Student: The target is the cytochrome b5 heme-binding domain of nitrate reductase [NADH] from Chlorella vulgaris.

Target sequence: AKSFTMAEVETHTTMESAWFVVDGKVYDATPFLKDHPGGADSILLVAGIDATDEFNAIHSLKAKKQLLEYYIGELA

Starting nanobody, numbered sequentially along the chain: QLQLVESGGGLVQAGGSMRLSCAASGSISGYLMGWHRQAPGKQRELVAAIRNESTLYDDSVKGRFTISRDNTKNTVYLQMNSLKVEDTAVYYCARGRSVYGRKGYWGQGTQVTVSS

A model of the two together, with the target as the first chain:
């Protein structure tokens, strides 16, 4: 699997490029922002950070399934 | 190490209001700050979160709860209105992981009890 550093993840914090980490996995949510502009607050809240605790505290099965679409690699 | 101290909890009647405060011993600016709760026998769940200008609320509290912050006081607030018995829980303040705080931090919690 492709690996990314946290330093690299931290540079992806905007509507043009938004990444985040959950459970050691890196997700690129930029396509989500284009498809769901009303959801931008949810993504920008976590862009560039490790959101494992926050994400695992959410009980939405729909959100967890959508996350799989945006996986790009592992955190180094 | 960062300390988070919750206050403002207690007993309140259903339909009432309560404001929780979370005082941090260090900066909260730019960090993801959140309120979580845990009811007896249930998993801890995210109630509300704030970072910069963005907020997020659990569907069960939207329109009733408001998260806010004062960066100059390093304090996060949760205004809880129209409280229901099912809001009864221990409420925890948290500062999420980031590059500077790679570790998440949690407070000890404050009990909120909503009686009918």
């Amino acid at each position: 699997a492709k690996s990314f550093t946290m330093a690299e993840v931290e540079t992806h914090t905007t509507m043009e490029s938004a990444w985040f980490v959950v459970d050691g996995k890196v997700y690129d949510a930029t396509p989500f922002l284009k498809d769901h502009p009303g959801g931008a607050d949810s993504i920008l809240l976590v862009a560039g950070i490790d959101a494992t605790d926050e994400f695992n505290a959410i009980h939405s099965l729909k959100a967890k399934k959508q996350l799989l679409e945006y996986y790009i690699g592992e955190l180094a | 190490q960062l300390q988070l101290v919750e206050s403002g909890g207690g007993l309140v009647q259903a339909g009432g209001s309560m404001r929780l405060s979370c005082a941090a011993s260090g900066s909260i600016s730019g960090y993801l700050m959140g309120w979580h709760r845990q009811a007896p026998g249930k998993q801890r769940e995210l109630v509300a979160a704030i970072r910069n200008e963005s907020t997020l609320y659990d569907d069960s509290v939207k329109g009733r709860f408001t998260i806010s912050r004062d960066n100059t006081k390093n304090t996060v607030y949760l205004q809880m209105n129209s409280l229901k018995v099912e809001d009864t829980a221990v409420y925890y303040c948290a500062r999420g992981r980031s590059v500077y705080g790679r570790k998440g931090y949690w407070g000890q919690g404050t009990q909120v009890t909503v009686s009918s």

Tutor: All structures and effects discussed here come from a prediction model rather than measurement, so real binding may differ.

Student: What does the first trial, Arg97Ser in the binder's CDR3, do?

Tutor: Predicted affinity falls sharply, and the start remains the working design. Arg97 lies against the target's Asp50 and forms salt bridges with it and Asp53. With serine, the model finds no reliable placement for the nanobody. A short, neutral side chain probably cannot replace a long, positive one at this acidic patch.

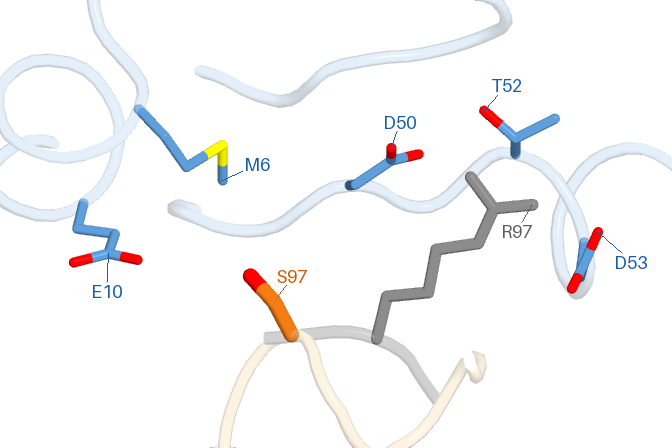
Arg97Ser, with the old side chain in gray, the new one in orange, and target residues including Asp50, Thr52 and Asp53 in blue. Here and below, any dashes link polar atoms that lie close in one sampled model; a bond that most other predictions lack is treated as absent in the text.

Student: What about Val99His, in the same loop?

Tutor: Predicted affinity rises, so His99 enters the working design. Valine rests against the target's Glu10, whereas histidine meets its Met6. Elsewhere, the backbone of the binder's framework residue Arg44 gains a hydrogen bond to target His59, so some of the benefit may come from how the whole nanobody settles.

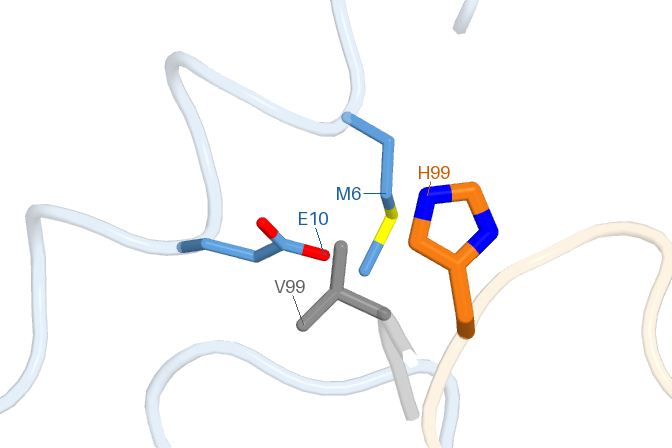
Val99His beside target Met6 and Glu10.

Student: And Tyr100Trp, next door?

Tutor: Computed binding goes down steeply, and Tyr100 stays. Tyrosine sits against the target's Leu75, while tryptophan only grazes its Met6, Glu10, Ile49 and Asp50. The binder's Gln43 and Arg44 also lose target His59, and its Arg97 stops packing against target Asp50. The larger ring seems to fit poorly enough to disturb distant contacts.

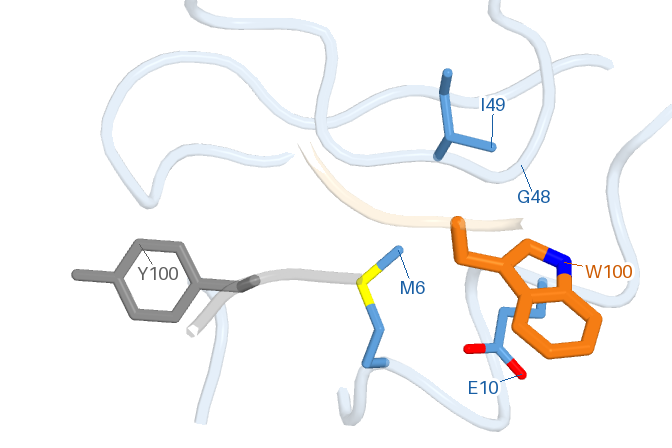
Tyr100Trp with target Met6, Glu10, Gly48 and Ile49, the old binder overlaid on the new pose.

Student: How does Leu32Val in CDR1 fare?

Tutor: It is expected to enhance affinity and is carried forward. Leucine touches the target's Leu45, Ile49 and Glu54; valine keeps Leu45 and Glu54. The binder's Ser98 now meets target Ile49, and its Arg97 gains a backbone hydrogen bond to target Asp53. In exchange, binder Gln43 and Ser54 lose target His59 and Asp41, respectively, and binder Leu46 loses its backbone bond with target Ala57. Perhaps the shorter hydrophobic side chain lets CDR3 settle closer.

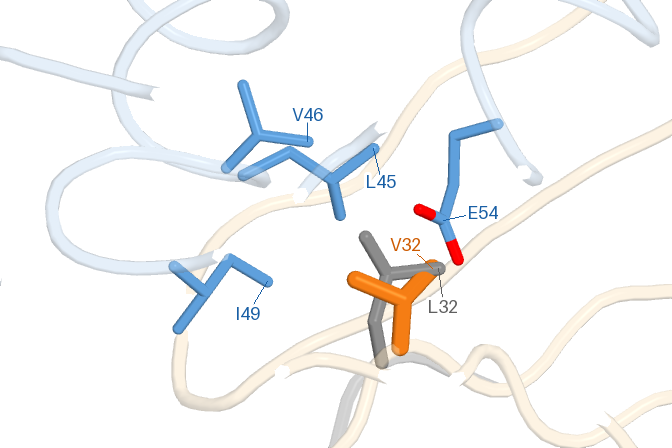
Leu32Val among target Leu45, Val46, Ile49 and Glu54.

Student: What happens with Ser54Phe + Leu56Tyr + His99Val?

Tutor: Predicted affinity increases, and this becomes the working design. In CDR2, Ser54 touches only the target's Leu45, while phenylalanine spreads across Asp41, Leu44 and Leu45 on that helix. Tyr56 trades leucine's contacts with target Ser42 and Leu45 for Ile58. The restored Val99 gives up target Met6 and just brushes Asp50.

Binder Gln43 and Leu46 recover their lost interactions, Leu46 also meets target Glu54, and binder Ser98 leaves target Ile49. Covering the target's leucines with an aromatic ring is a plausible benefit, but no single mutation can be credited.

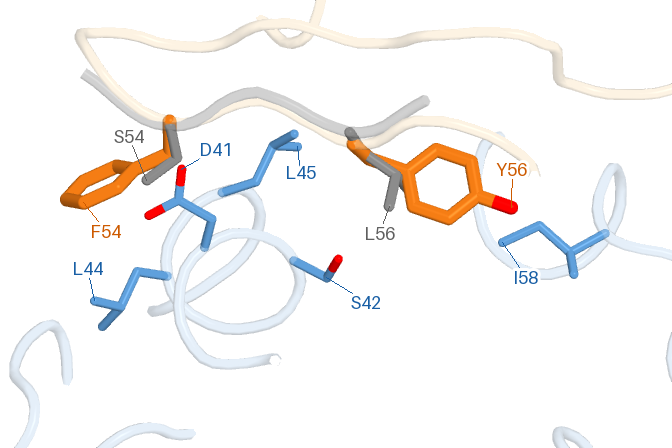
Ser54Phe + Leu56Tyr with target Asp41, Ser42, Leu44, Leu45 and Ile58.

Student: What comes of Val32Ser + Ala49Val + Arg51Phe?

Tutor: Predicted affinity decreases greatly, and none is kept. In the working design, Arg51 of CDR2 hydrogen-bonds to the target backbone at Leu44, Leu45 and Ala47 and lies along Leu45 and Ile49. Phenylalanine cannot donate those bonds. Ser32 offers less hydrophobic surface, and Val49 adds bulk where alanine skims target Leu45. No dependable complex is predicted, and these possible causes cannot be separated.

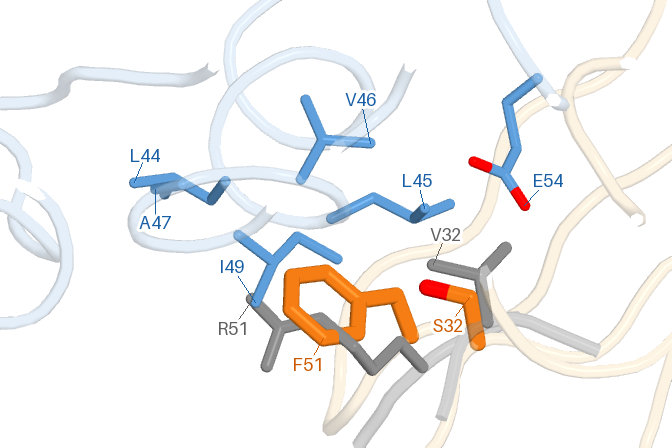
Arg51Phe + Val32Ser overlaid on the earlier pose, near target Leu44, Leu45, Ala47, Ile49 and Glu54.

Student: And Gly96Ser in CDR3?

Tutor: This is expected to reduce affinity substantially, so glycine stays. Gly96 lightly touches the target's Asp53 and Glu54, and serine makes similarly faint contact with its Ile49 and Glu54. However, the neighbouring binder residue Arg97 loses its backbone hydrogen bond to target Asp53. Glycine may permit a loop shape that a side chain disfavors.

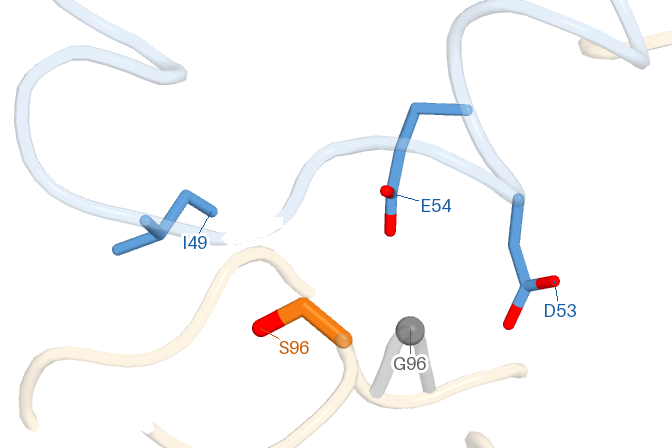
Gly96Ser near target Ile49, Asp53 and Glu54.

Student: What does Arg51Met do by itself?

Tutor: Computed binding goes far down, and Arg51 is retained. The variant has no convincing docked position. Methionine is long and flexible and could in principle cover the target's Leu45 and Ile49, but it cannot donate hydrogen bonds to backbone carbonyls. That suggests arginine's polar tip matters here.

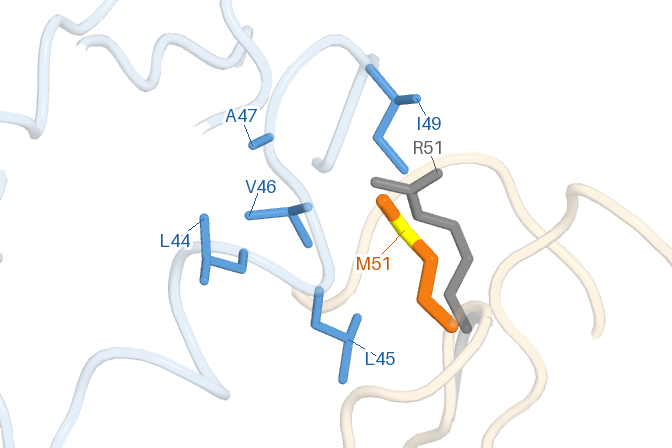
Arg51Met overlaid on the earlier pose, with target Leu44, Leu45, Ala47 and Ile49.

Student: How about Val32Leu + Tyr56Leu + Arg97Tyr?

Tutor: Predicted affinity falls a long way, leaving the working design unchanged. Leu32 keeps target Leu45 but not Glu54, Leu56 moves from target Ile58 back to Ser42 and Leu45, and Tyr97 finds no lasting partner. The nanobody shifts, losing framework contacts with target His59 and Ala57. Its Tyr100 and Arg102 now touch target Glu10 and Asp50, and its Lys103 forms a salt bridge with target Glu54, without making up the loss. Both leucines are tolerated in the start, so losing Arg97 is the likeliest cause, though it is not isolated.

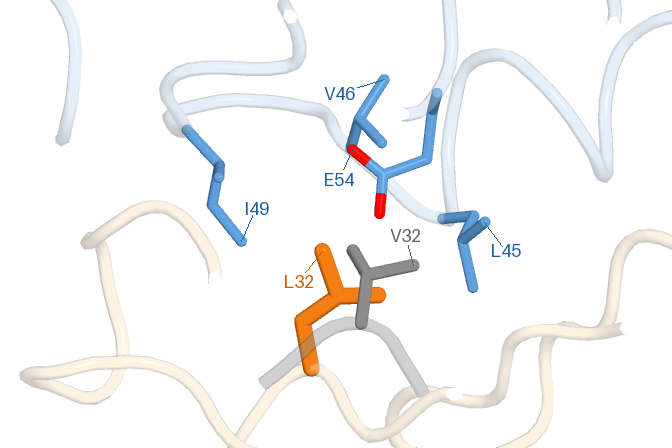
Val32Leu among target Leu45, Val46, Ile49 and Glu54.

Student: What is the result for Arg51Val?

Tutor: Predicted affinity decreases sharply, and the mutation is dropped. The model cannot place this variant with any certainty. Valine has neither arginine's reach nor its hydrogen-bond donors, so it presumably leaves the target backbone at Leu44, Leu45 and Ala47 unengaged.

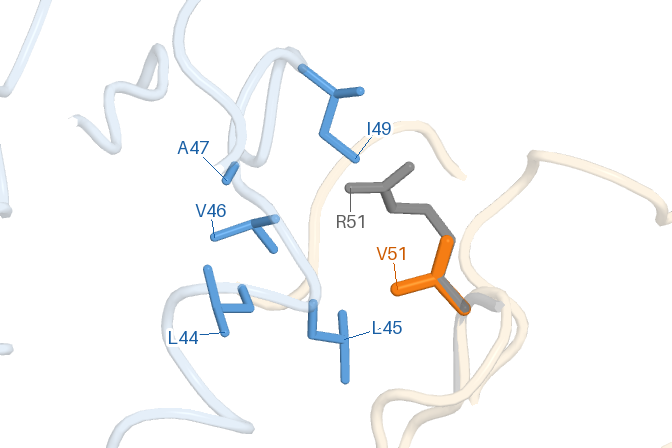
Arg51Val overlaid on the earlier pose, beside target Leu44, Leu45, Ala47 and Ile49.

Student: And Val32Ile + Arg51Trp + Ser98Arg?

Tutor: The combination is expected to reduce affinity greatly and is set aside. No trustworthy arrangement emerges. Isoleucine enlarges the side chain facing target Leu45 and Glu54, tryptophan replaces arginine's branched donor group with a rigid ring, and Arg98 adds bulk where serine bonds backbone to backbone with target Asp50. Losing Arg51 could be enough, so the other mutations cannot be judged.

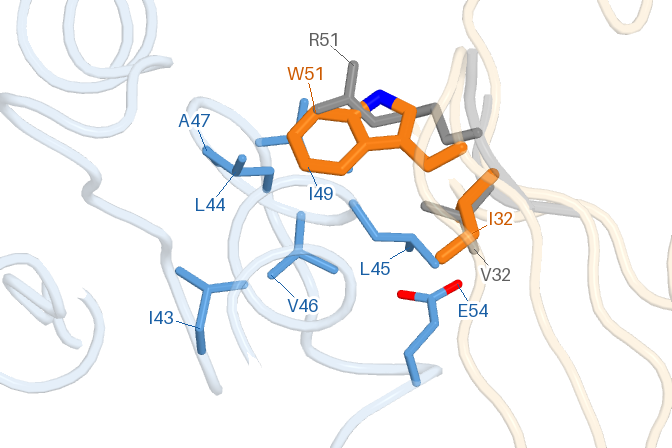
Arg51Trp + Val32Ile overlaid on the earlier pose, with target Leu44, Leu45, Ala47, Ile49 and Glu54.

Student: What does Arg97Glu do?

Tutor: Computed binding goes down heavily, so Arg97 remains. In the working design, it lies across the target's Asp50, Thr52 and Asp53, with a salt bridge to Asp53. Glutamate scarcely reaches Asp50, probably because like charges repel. The binder's Gln43 and Arg44 also let go of target His59, and its Leu46 leaves target Ile58.

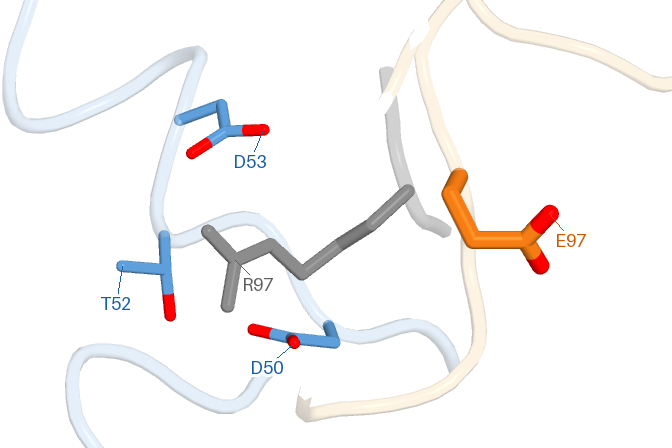
Arg97Glu facing target Asp50, Thr52 and Asp53.

Student: What about Ile50Glu in CDR2?

Tutor: Predicted affinity falls steeply, and isoleucine is kept. Ile50 only brushes the target's Leu45, and glutamate has no consistent target contact. Yet binder Arg51 loses its packing against target Leu45 and its hydrogen bond to Ala47, while binder Leu46 loses target Glu54. The effect looks indirect: Ile50 may support the loop that positions Arg51.

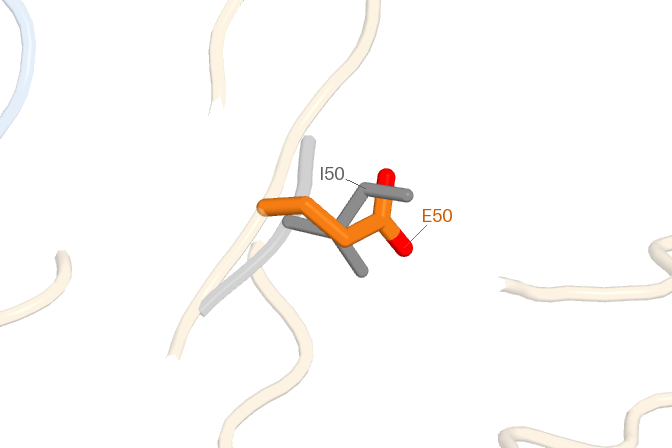
Ile50Glu, the old binder overlaid on the new pose, with no target residue near enough to draw.

Student: How does Tyr56Ser turn out?

Tutor: There is a large decrease in predicted affinity, so Tyr56 stays. Its ring rests on the target's Ile58, and with serine the model settles on no credible complex. Both leucine and tyrosine reach hydrophobic target residues from here, which suggests the position needs a sizeable side chain with nonpolar surface.

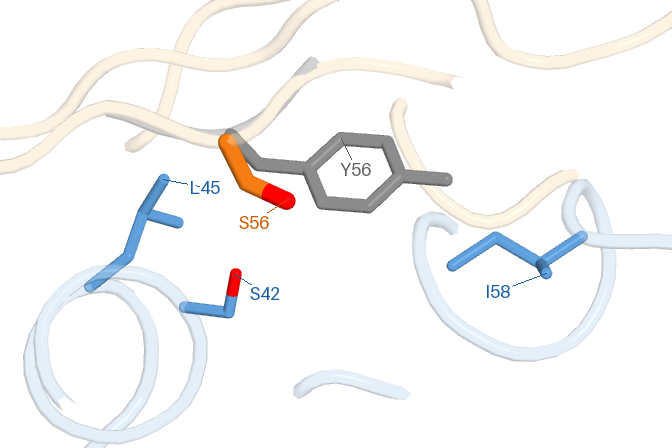
Tyr56Ser overlaid on the earlier pose, near target Ser42, Leu45 and Ile58.

Student: And Arg51Lys + Arg97Leu + Val99Leu?

Tutor: Computed binding goes down sharply, and none is carried forward. The nanobody's placement becomes uncertain. Lys51 keeps the charge but lacks arginine's flat array of donors, Leu97 cannot form the salt bridge to target Asp53, and Leu99 replaces a valine that hardly meets the target. With both arginines replaced, this trial cannot tell us whether lysine alone would serve.

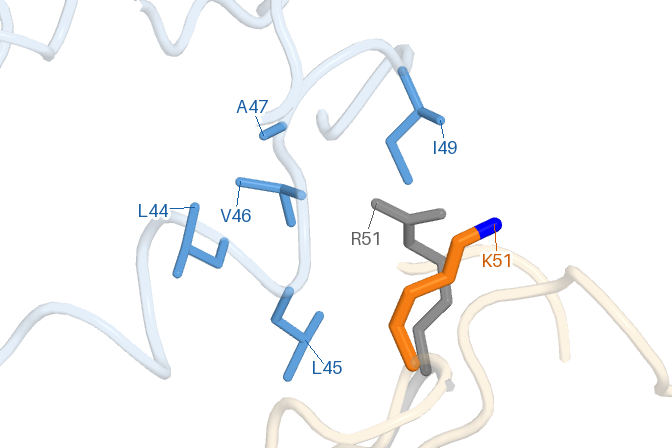
Arg51Lys overlaid on the earlier pose, with target Leu44, Leu45, Ala47 and Ile49.

Student: What happens with Val32Trp?

Tutor: It is expected to reduce affinity severely, and Val32 is retained. Valine fits against the target's Leu45 and Glu54, whereas tryptophan yields no reliable binding geometry. Since valine also outranks leucine, the space here is probably limited.

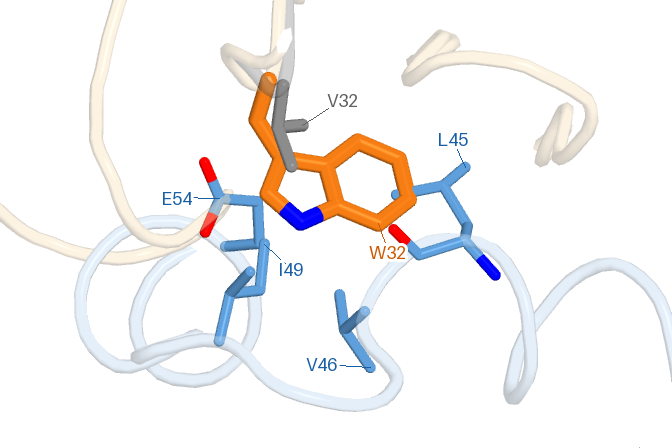
Val32Trp overlaid on the earlier pose, among target Leu45, Val46, Ile49 and Glu54.

Student: What about Phe54Ser + Arg97Glu + Ser98Gly?

Tutor: Predicted affinity falls far below that of the working design, which stands. Ser54 keeps target Asp41 and Leu45 but loses Leu44. Glu97 has no stable partner, and Gly98 gives up the backbone bond with target Asp50, merely grazing Ile49. Binder Val32 also loses target Leu45, and the framework loses target His59. Arg97Glu is very damaging alone, so the share of the others is unclear.

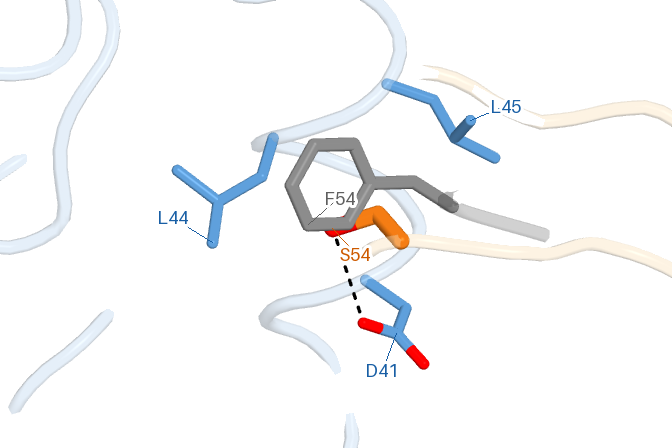
Phe54Ser beside target Asp41, Leu44 and Leu45.

Student: And Gly96Tyr?

Tutor: Predicted affinity decreases greatly, so Gly96 stays. Tyrosine leans on the target's Glu54, which glycine only skims, but binder Leu46 loses both its contact with that glutamate and its backbone bond with target Ala57. As with serine, a side chain here seems to disrupt nearby interactions.

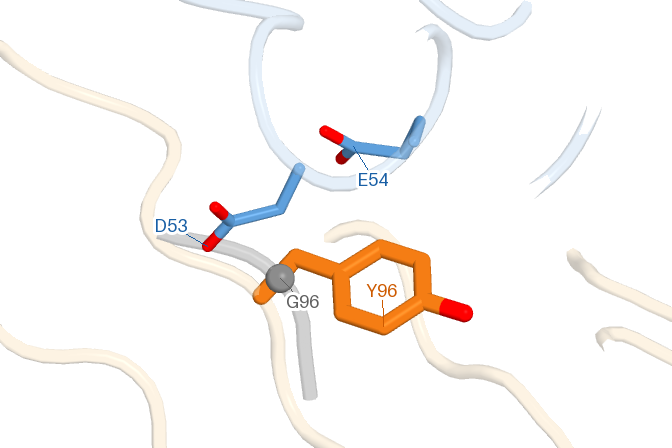
Gly96Tyr near target Asp53 and Glu54.

Student: Which design ranks highest overall?

Tutor: The working design from the fifth trial, whose predicted affinity is far above the start's and whose interface is modelled with confidence. It carries Leu32Val + Ser54Phe + Leu56Tyr, with position 99 back at valine.

Its sequence is: QLQLVESGGGLVQAGGSMRLSCAASGSISGYVMGWHRQAPGKQRELVAAIRNEFTYYDDSVKGRFTISRDNTKNTVYLQMNSLKVEDTAVYYCARGRSVYGRKGYWGQGTQVTVSS

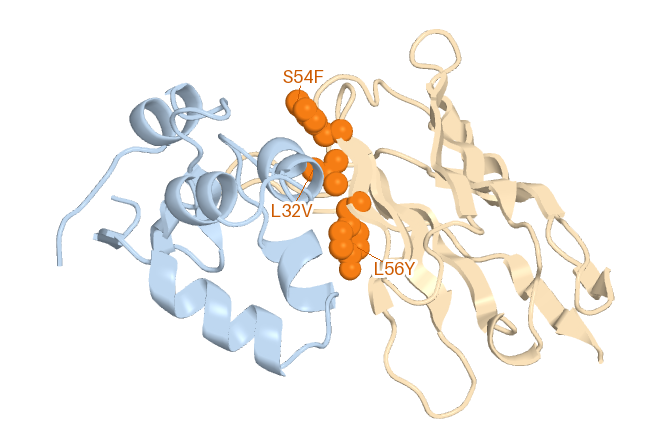
The whole final complex, with the target in pale blue, the binder in pale orange and side chains that differ from the start as orange spheres.

Student: So what does this target want from a binder?

Tutor: The predictions favor arginine at binder position 51, to hydrogen-bond to the target backbone at Leu44, Leu45 and Ala47, and at 97, to meet the target's acidic Asp50 and Asp53. Around them, they favor a compact hydrophobic residue at 32, against target Leu45 and Glu54, and aromatic rings at 54 and 56, covering target Leu44, Leu45 and Ile58, although the gain from those rings is seen only in combination.

They also favor keeping the binder's Tyr100 against target Leu75, Gly96 and Ile50 as likely loop supports, and framework residues Gln43, Arg44 and Leu46 along target Ala57 to His59. The changes to avoid are nonpolar replacements at 51, neutral or acidic ones at 97, tryptophan at 32 or 100, serine at 56, glutamate at 50 and added bulk at 96.